# Fitting a minibinder to ribosomal silencing factor RsfS

An isoleucine sits in a surface loop of the target, ribosomal silencing factor RsfS from Acidimicrobiia. It closes a run of nonpolar residues with an aspartate near either end, so the loop offers greasy side chains, backbone groups and negative charge close together. What should a 94-residue minibinder place against it?

The target sequence: MASVRQASPVSSGVHALQPSPTDTGAEVPPLVQAAVDGAAEMSAERIVALDVGDVLAITDWFIIASAPNARRVRRIAELMEAHVKAAGGPGPLRTEGLDEAHWVLLDFGEFVAHIFHEPSREYYDLERLWSDVPRREFG

The starting binder: RRVRIRRRGRVRVPRRWRRALVGPREVVVRGRRFAYFKRVFVDEEGDIALVAISFIYYPEDGGAPELYNVVQESDDLDEEEIEEILEEFVEELE

The isoleucine is target Ile58, and the starting binder serves as the current lead until a mutant displaces it. Nothing here is measured in a laboratory: every structure and every effect comes from computation.

## 1. Ala52→Gln

What happens when Ala52→Gln lengthens a side chain in the binder's third strand? Predicted affinity decreases. The alanine rests against target Ala57, whereas the mutant cannot be placed reliably on the target. Glutamine is probably too long or too polar for this small nonpolar contact, and Ala52 stays.

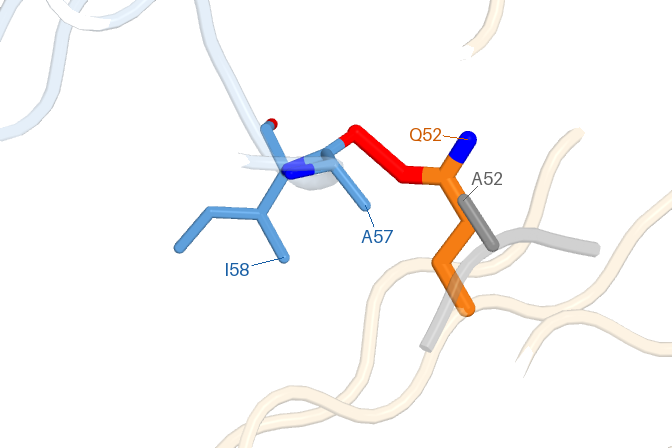
Binder Ala52→Gln beside target Ala57 and Ile58, with the old side chain gray, the new one orange and target residues blue. In every panel, a dashed line is a polar contact in that particular model; only those that persist from model to model count as bonds in the text.

## 2. Arg15→Lys

Does the kind of positive charge matter, as in the binder loop mutation Arg15→Lys? Predicted binding is about the same. Arginine forms a salt bridge with target Glu110, while lysine finds no lasting partner, and binder Asn69 also stops packing against target Ala57. That bridge seems to contribute little, as is common for charges exposed to water. The current lead keeps its arginine.

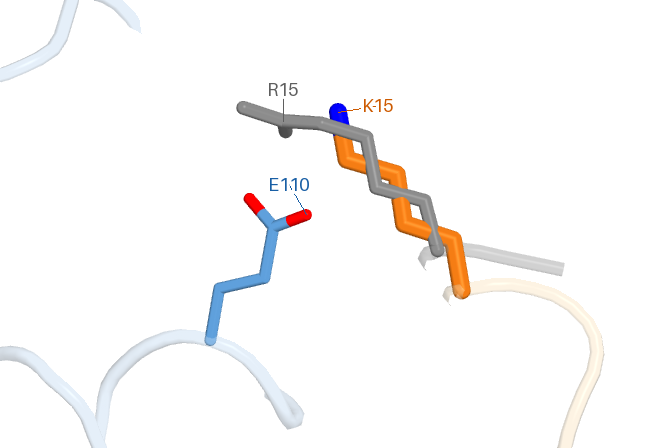
Binder Arg15→Lys with target Glu110.

## 3. Gly9→Arg

What does Gly9→Arg do to the binder loop near the start of the chain? The mutant is predicted to bind more weakly. Gly9 shares a backbone-to-backbone hydrogen bond with target Asp54, and with arginine no dependable arrangement emerges. A positive charge might seem suited to an aspartate, but the close backbone approach may require glycine's small size and flexibility. Glycine remains.

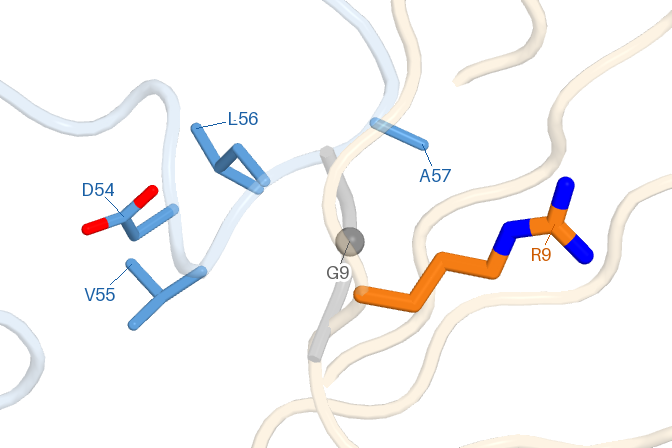
Binder Gly9→Arg, overlaid on the earlier pose, with target Asp54, Val55, Leu56 and Ala57.

## 4. Asn69→Leu

How does the binder's fourth strand take Asn69→Leu, a nonpolar swap of similar size? The calculation shows no real preference. Asparagine hydrogen-bonds to the backbone of target Val55 and Ala57, while leucine only grazes Ala57. Elsewhere, binder Leu21 gains contact with target Val112, but binder Gly9 and Leu67 let go of target Asp54 and Val55, respectively. The amide's hydrogen bonds appear dispensable, and the current lead is unchanged.

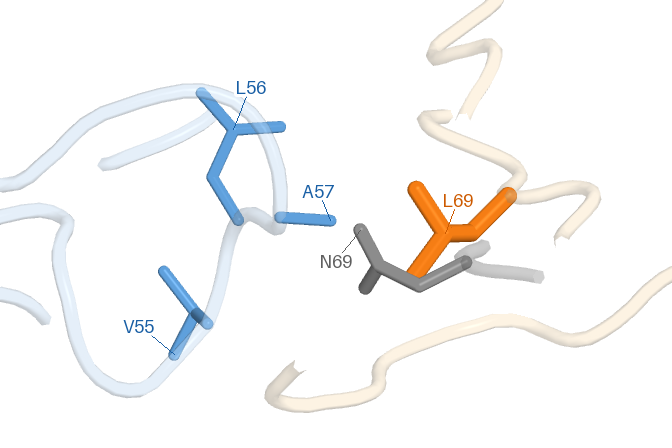
Binder Asn69→Leu with target Val55, Leu56 and Ala57.

## 5. Arg19→Thr

What follows when Arg19→Thr takes a charge out of a binder loop? Predicted affinity increases, and this mutant becomes the current lead. Both side chains merely brush target Leu93, and the gain in contact lies elsewhere, between binder Ser54 and target Ile58. The loop may settle differently, but the local contacts do not explain the result.

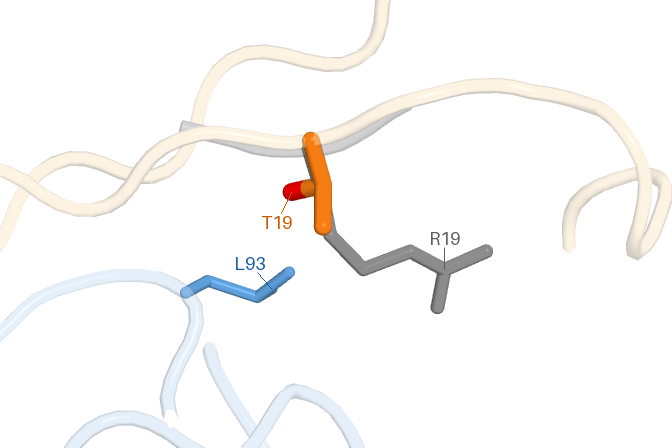
Binder Arg19→Thr near target Leu93, with the old binder overlaid on the new pose.

## 6. Val11→Pro

And if Val11→Pro restricts the backbone of a binder loop? Predicted affinity holds roughly level. Proline lies against target Ala57 just as valine does, although binder Arg10 loses its salt bridge to target Asp54. Either compact nonpolar residue seems adequate, and the current lead retains valine.

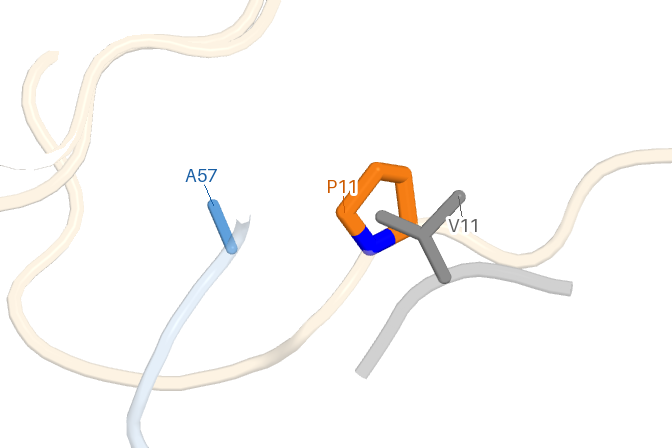
Binder Val11→Pro with target Ala57.

## 7. Glu26→Asp, Ser54→Thr and Gly63→Tyr

What comes of combining Glu26→Asp in the binder's first strand, Ser54→Thr in its third and Gly63→Tyr in a loop? By the model, the mutant is about as likely to bind, and it is not carried forward.

Asp26 preserves the hydrogen bond to target Tyr124 and also packs against it. Thr54 gives up serine's hydrogen bond to the backbone of target Ala57, but touches target Leu56 as well as Ile58. Tyr63, like glycine, hardly reaches target Arg128. Contacts around binder Gly9 and Arg10 shift too. Each mutation may be harmless, or their effects may cancel.

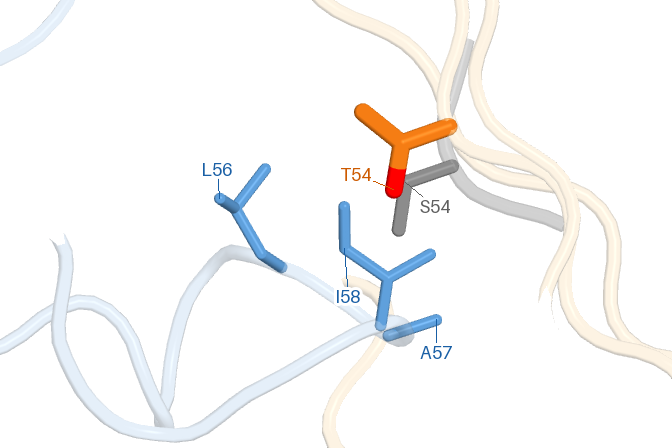
Binder Ser54→Thr with target Leu56, Ala57 and Ile58.

## 8. Leu21→Asp, Ser54→Trp and Ile56→Val

How does the binder fare with Leu21→Asp in a loop, plus Ser54→Trp and Ile56→Val in the third strand? It is a far poorer predicted binder, and all three mutations are dropped.

In the current lead, Leu21 nestles against target Ile58, Leu105 and Asp107, Ser54 meets target Ala57 and Ile58, and Ile56 touches target Leu129. The mutant has no trustworthy placement. Aspartate would put negative charge among nonpolar residues and next to another aspartate, and tryptophan could crowd the target loop, but the blame cannot be assigned to any one mutation.

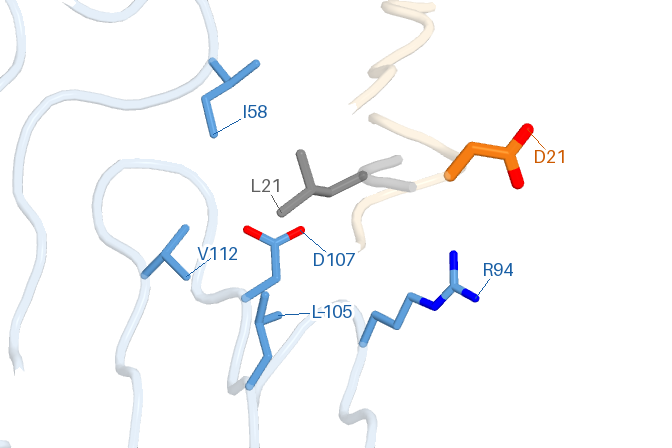
Binder Leu21→Asp, overlaid on the earlier pose, with target Ile58, Arg94, Leu105, Asp107 and Val112.

## 9. Phe41→Tyr

What does an added hydroxyl do, through Phe41→Tyr in the binder's second strand? The mutant is predicted to bind more tightly and takes over as the current lead. Phenylalanine has no consistent contact with the target, while tyrosine just reaches target Ala57 and Ile58. The salt bridge from binder Arg10 to target Asp54 disappears. The hydroxyl plausibly suits the loop's polar backbone, though such light contact is thin evidence.

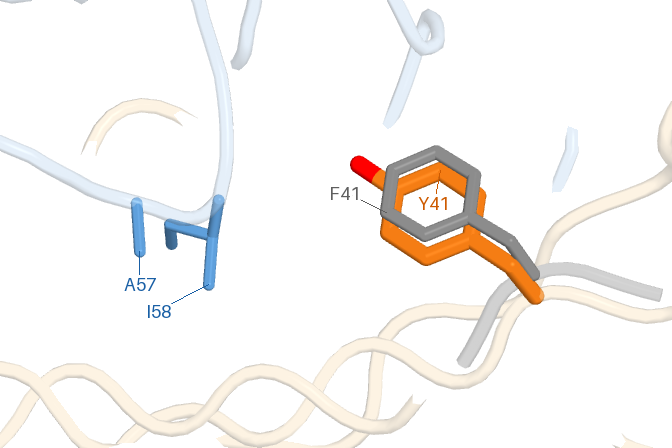
Binder Phe41→Tyr with target Ala57 and Ile58.

## 10. Ser54→Asn

What if the binder's position 54 changes alone, by Ser54→Asn? The calculation disfavors it, so serine stays. Both residues pack against target Leu56 and Ile58, but asparagine lacks serine's hydrogen bond to the backbone of target Ala57. Binder Asn69 also loses its bond to that backbone, and new contacts elsewhere, including binder Arg33 with target Tyr123, do not compensate. The larger amide may disturb how the target loop sits on the binder's strands.

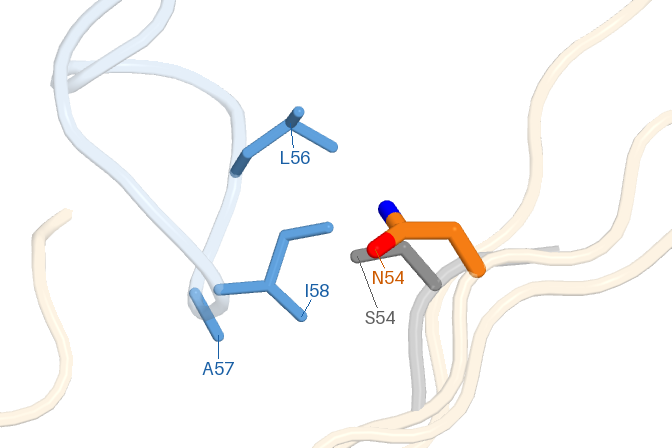
Binder Ser54→Asn with target Leu56, Ala57 and Ile58.

## 11. Asn69→Thr

Back in the binder's fourth strand, how does Asn69→Thr compare? It gives a better predicted binder, which becomes the current lead. Threonine only skims target Val55 and Ala57, surrendering asparagine's hydrogen bonds to their backbone, and binder Ser54 loses its bond to Ala57 too.

Meanwhile, binder Arg10 regains its bridge to target Asp54, and binder Arg18 and Ala20 meet target Gly109 and Leu93, respectively. Since leucine here is neutral in the starting binder, removing the amide is unlikely to be the whole reason. Threonine's shorter reach and liking for strands may help.

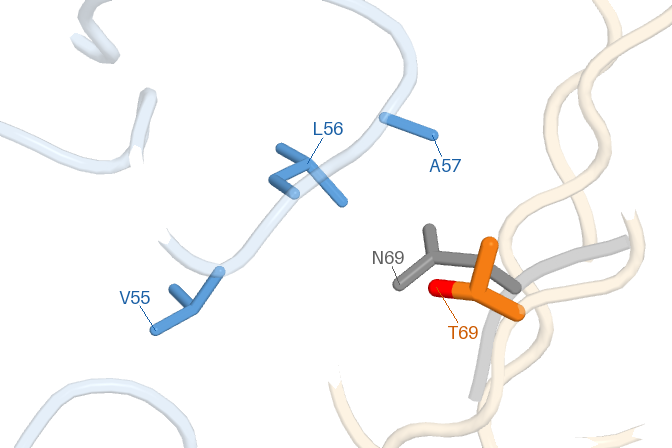
Binder Asn69→Thr with target Val55, Leu56 and Ala57.

## 12. Arg18→Leu, Arg33→Leu and Ala64→Asp

What happens when Arg18→Leu and Ala64→Asp in the binder's loops join Arg33→Leu in its second strand? Predicted affinity increases, and all three pass into the current lead.

Leu18 keeps contact with target Gly109 but leaves Glu110. Leu33 packs against target Tyr123, where arginine makes a hydrogen bond. Asp64 retains alanine's contact with target Arg128 and adds a salt bridge. Binder Gly9 and Arg15 also gain hydrogen bonds to the backbone of the target's Val55–Ala57 stretch. Charge pairing, nonpolar packing and a better seated loop could all contribute, and this mutant cannot separate them.

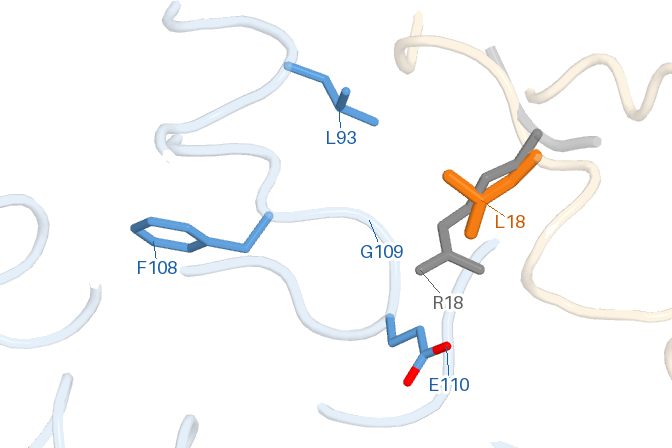
Binder Arg18→Leu with target Leu93, Phe108, Gly109 and Glu110.

## 13. Ser54→Asp

How does the binder's third strand respond to the negative charge of Ser54→Asp? Predicted affinity falls sharply, and the mutation is discarded. Serine by now only lightly touches target Leu56, Ala57 and Ile58, yet with aspartate the model finds no convincing complex. The similarly sized asparagine does less harm in an earlier lead, which suggests an added cost for burying charge against this nonpolar stretch.

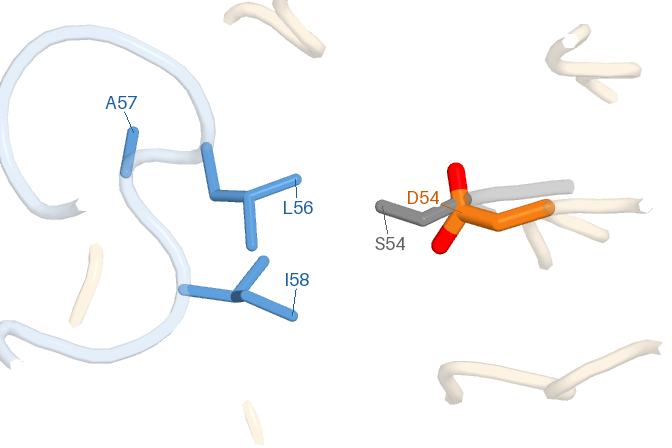
Binder Ser54→Asp with target Leu56, Ala57 and Ile58.

## 14. Arg39→Asn

What is the effect of Arg39→Asn, a shorter, neutral side chain in the binder's second strand? By the model, the mutant is far less likely to bind. Arg39 hydrogen-bonds to the backbone of target Ile58 and Gly109, lies along Ile58 and forms a salt bridge with target Asp107. The mutant's position on the target is uncertain. Asparagine presumably lacks both the reach and the charge to tie these parts together, so arginine stays.

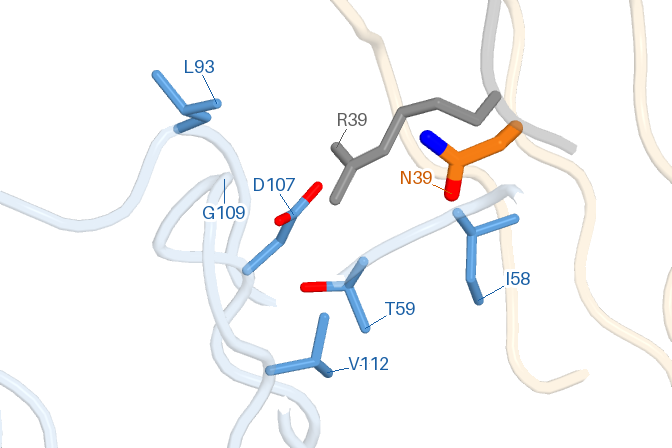
Binder Arg39→Asn with target Ile58, Asp107, Gly109 and nearby residues.

## 15. Leu21→Tyr

Suppose Leu21→Tyr puts an aromatic ring in the binder's loop: what then? The mutant is predicted to bind much more weakly and is set aside. Leucine fits against target Ile58, Leu105 and Asp107, and its backbone hydrogen-bonds to Asp107. Tyrosine yields no reliable bound structure. Its long, rigid, polar-tipped side chain probably fits poorly in a space suited to leucine.

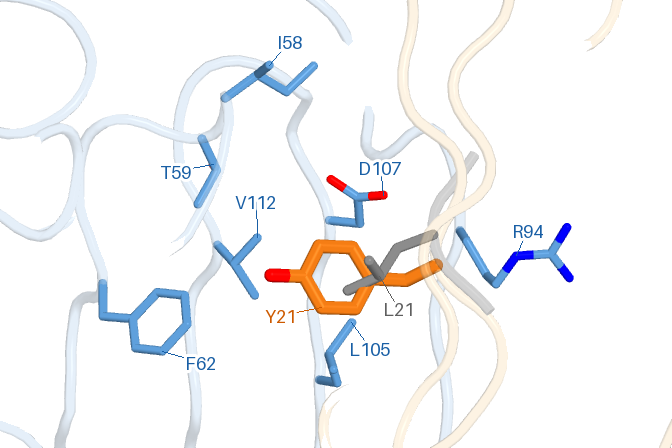
Binder Leu21→Tyr, overlaid on the earlier pose, with target Ile58, Leu105, Asp107 and nearby residues.

## 16. Phe37→Trp

What does exchanging aromatics do, with Phe37→Trp in the binder's second strand? The calculation strongly disfavors it, and phenylalanine is retained. Phe37 sits among target Ile58, Trp103, Leu105 and His114. Tryptophan loses Leu105 while keeping the others. The larger ring system may be unable to seat as deeply, though the lost contact hardly explains so large a drop.

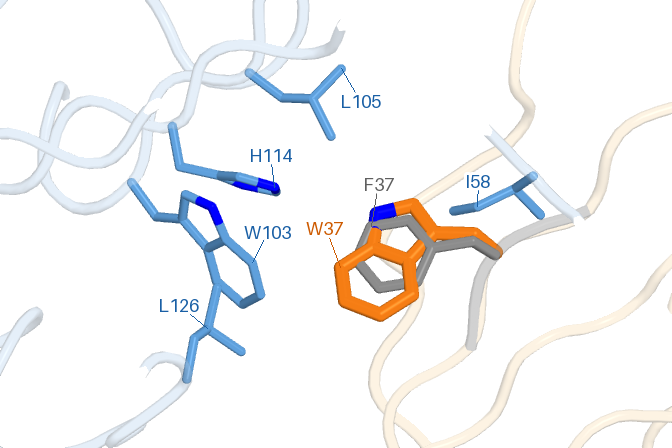
Binder Phe37→Trp with target Ile58, Trp103, Leu105, His114 and Leu126, the old binder overlaid on the new pose.

## What does RsfS want from a binder?

The best design carries Arg18→Leu, Arg19→Thr, Arg33→Leu, Phe41→Tyr, Ala64→Asp and Asn69→Thr. It is a far better predicted binder than the start, with a confidently modelled interface.

Its sequence: RRVRIRRRGRVRVPRRWLTALVGPREVVVRGRLFAYFKRVYVDEEGDIALVAISFIYYPEDGGDPELYTVVQESDDLDEEEIEEILEEFVEELE

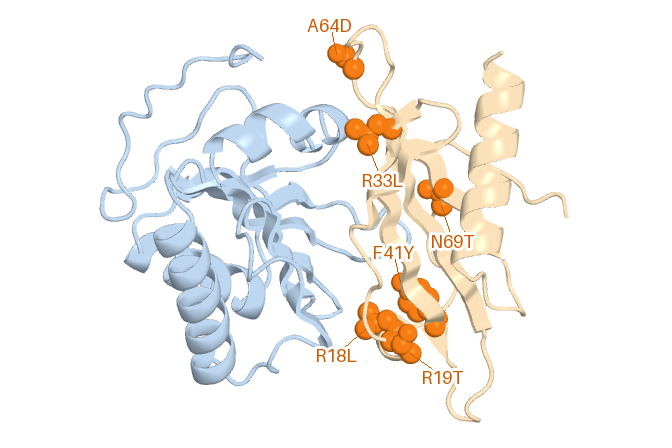
The final complex, with the target pale blue, the binder pale orange and side chains that differ from the start as orange spheres.

The predictions favor an interface centered on target Ile58, surrounded by binder Leu21, Phe37 and Arg39. These supply a branched nonpolar side chain, a modest aromatic ring and a long cation that reaches both the target's backbone and its Asp107.

Along the target's Val55–Ile58 stretch, the predictions favor small binder residues: glycine at 9, alanine at 52, serine or perhaps threonine at 54, and threonine at 69. They also favor tyrosine at 41, which in the final model hydrogen-bonds to the backbone of target Ala57. Toward the edges, they prefer binder Thr19 and, as a group, Leu18, Leu33 and Asp64, the last paired with target Arg128.

By the same predictions, the things to avoid in the binder are larger side chains at 21 and 37, a short neutral one at 39, long ones at 9 and 52, and an amide or especially a negative charge at 54.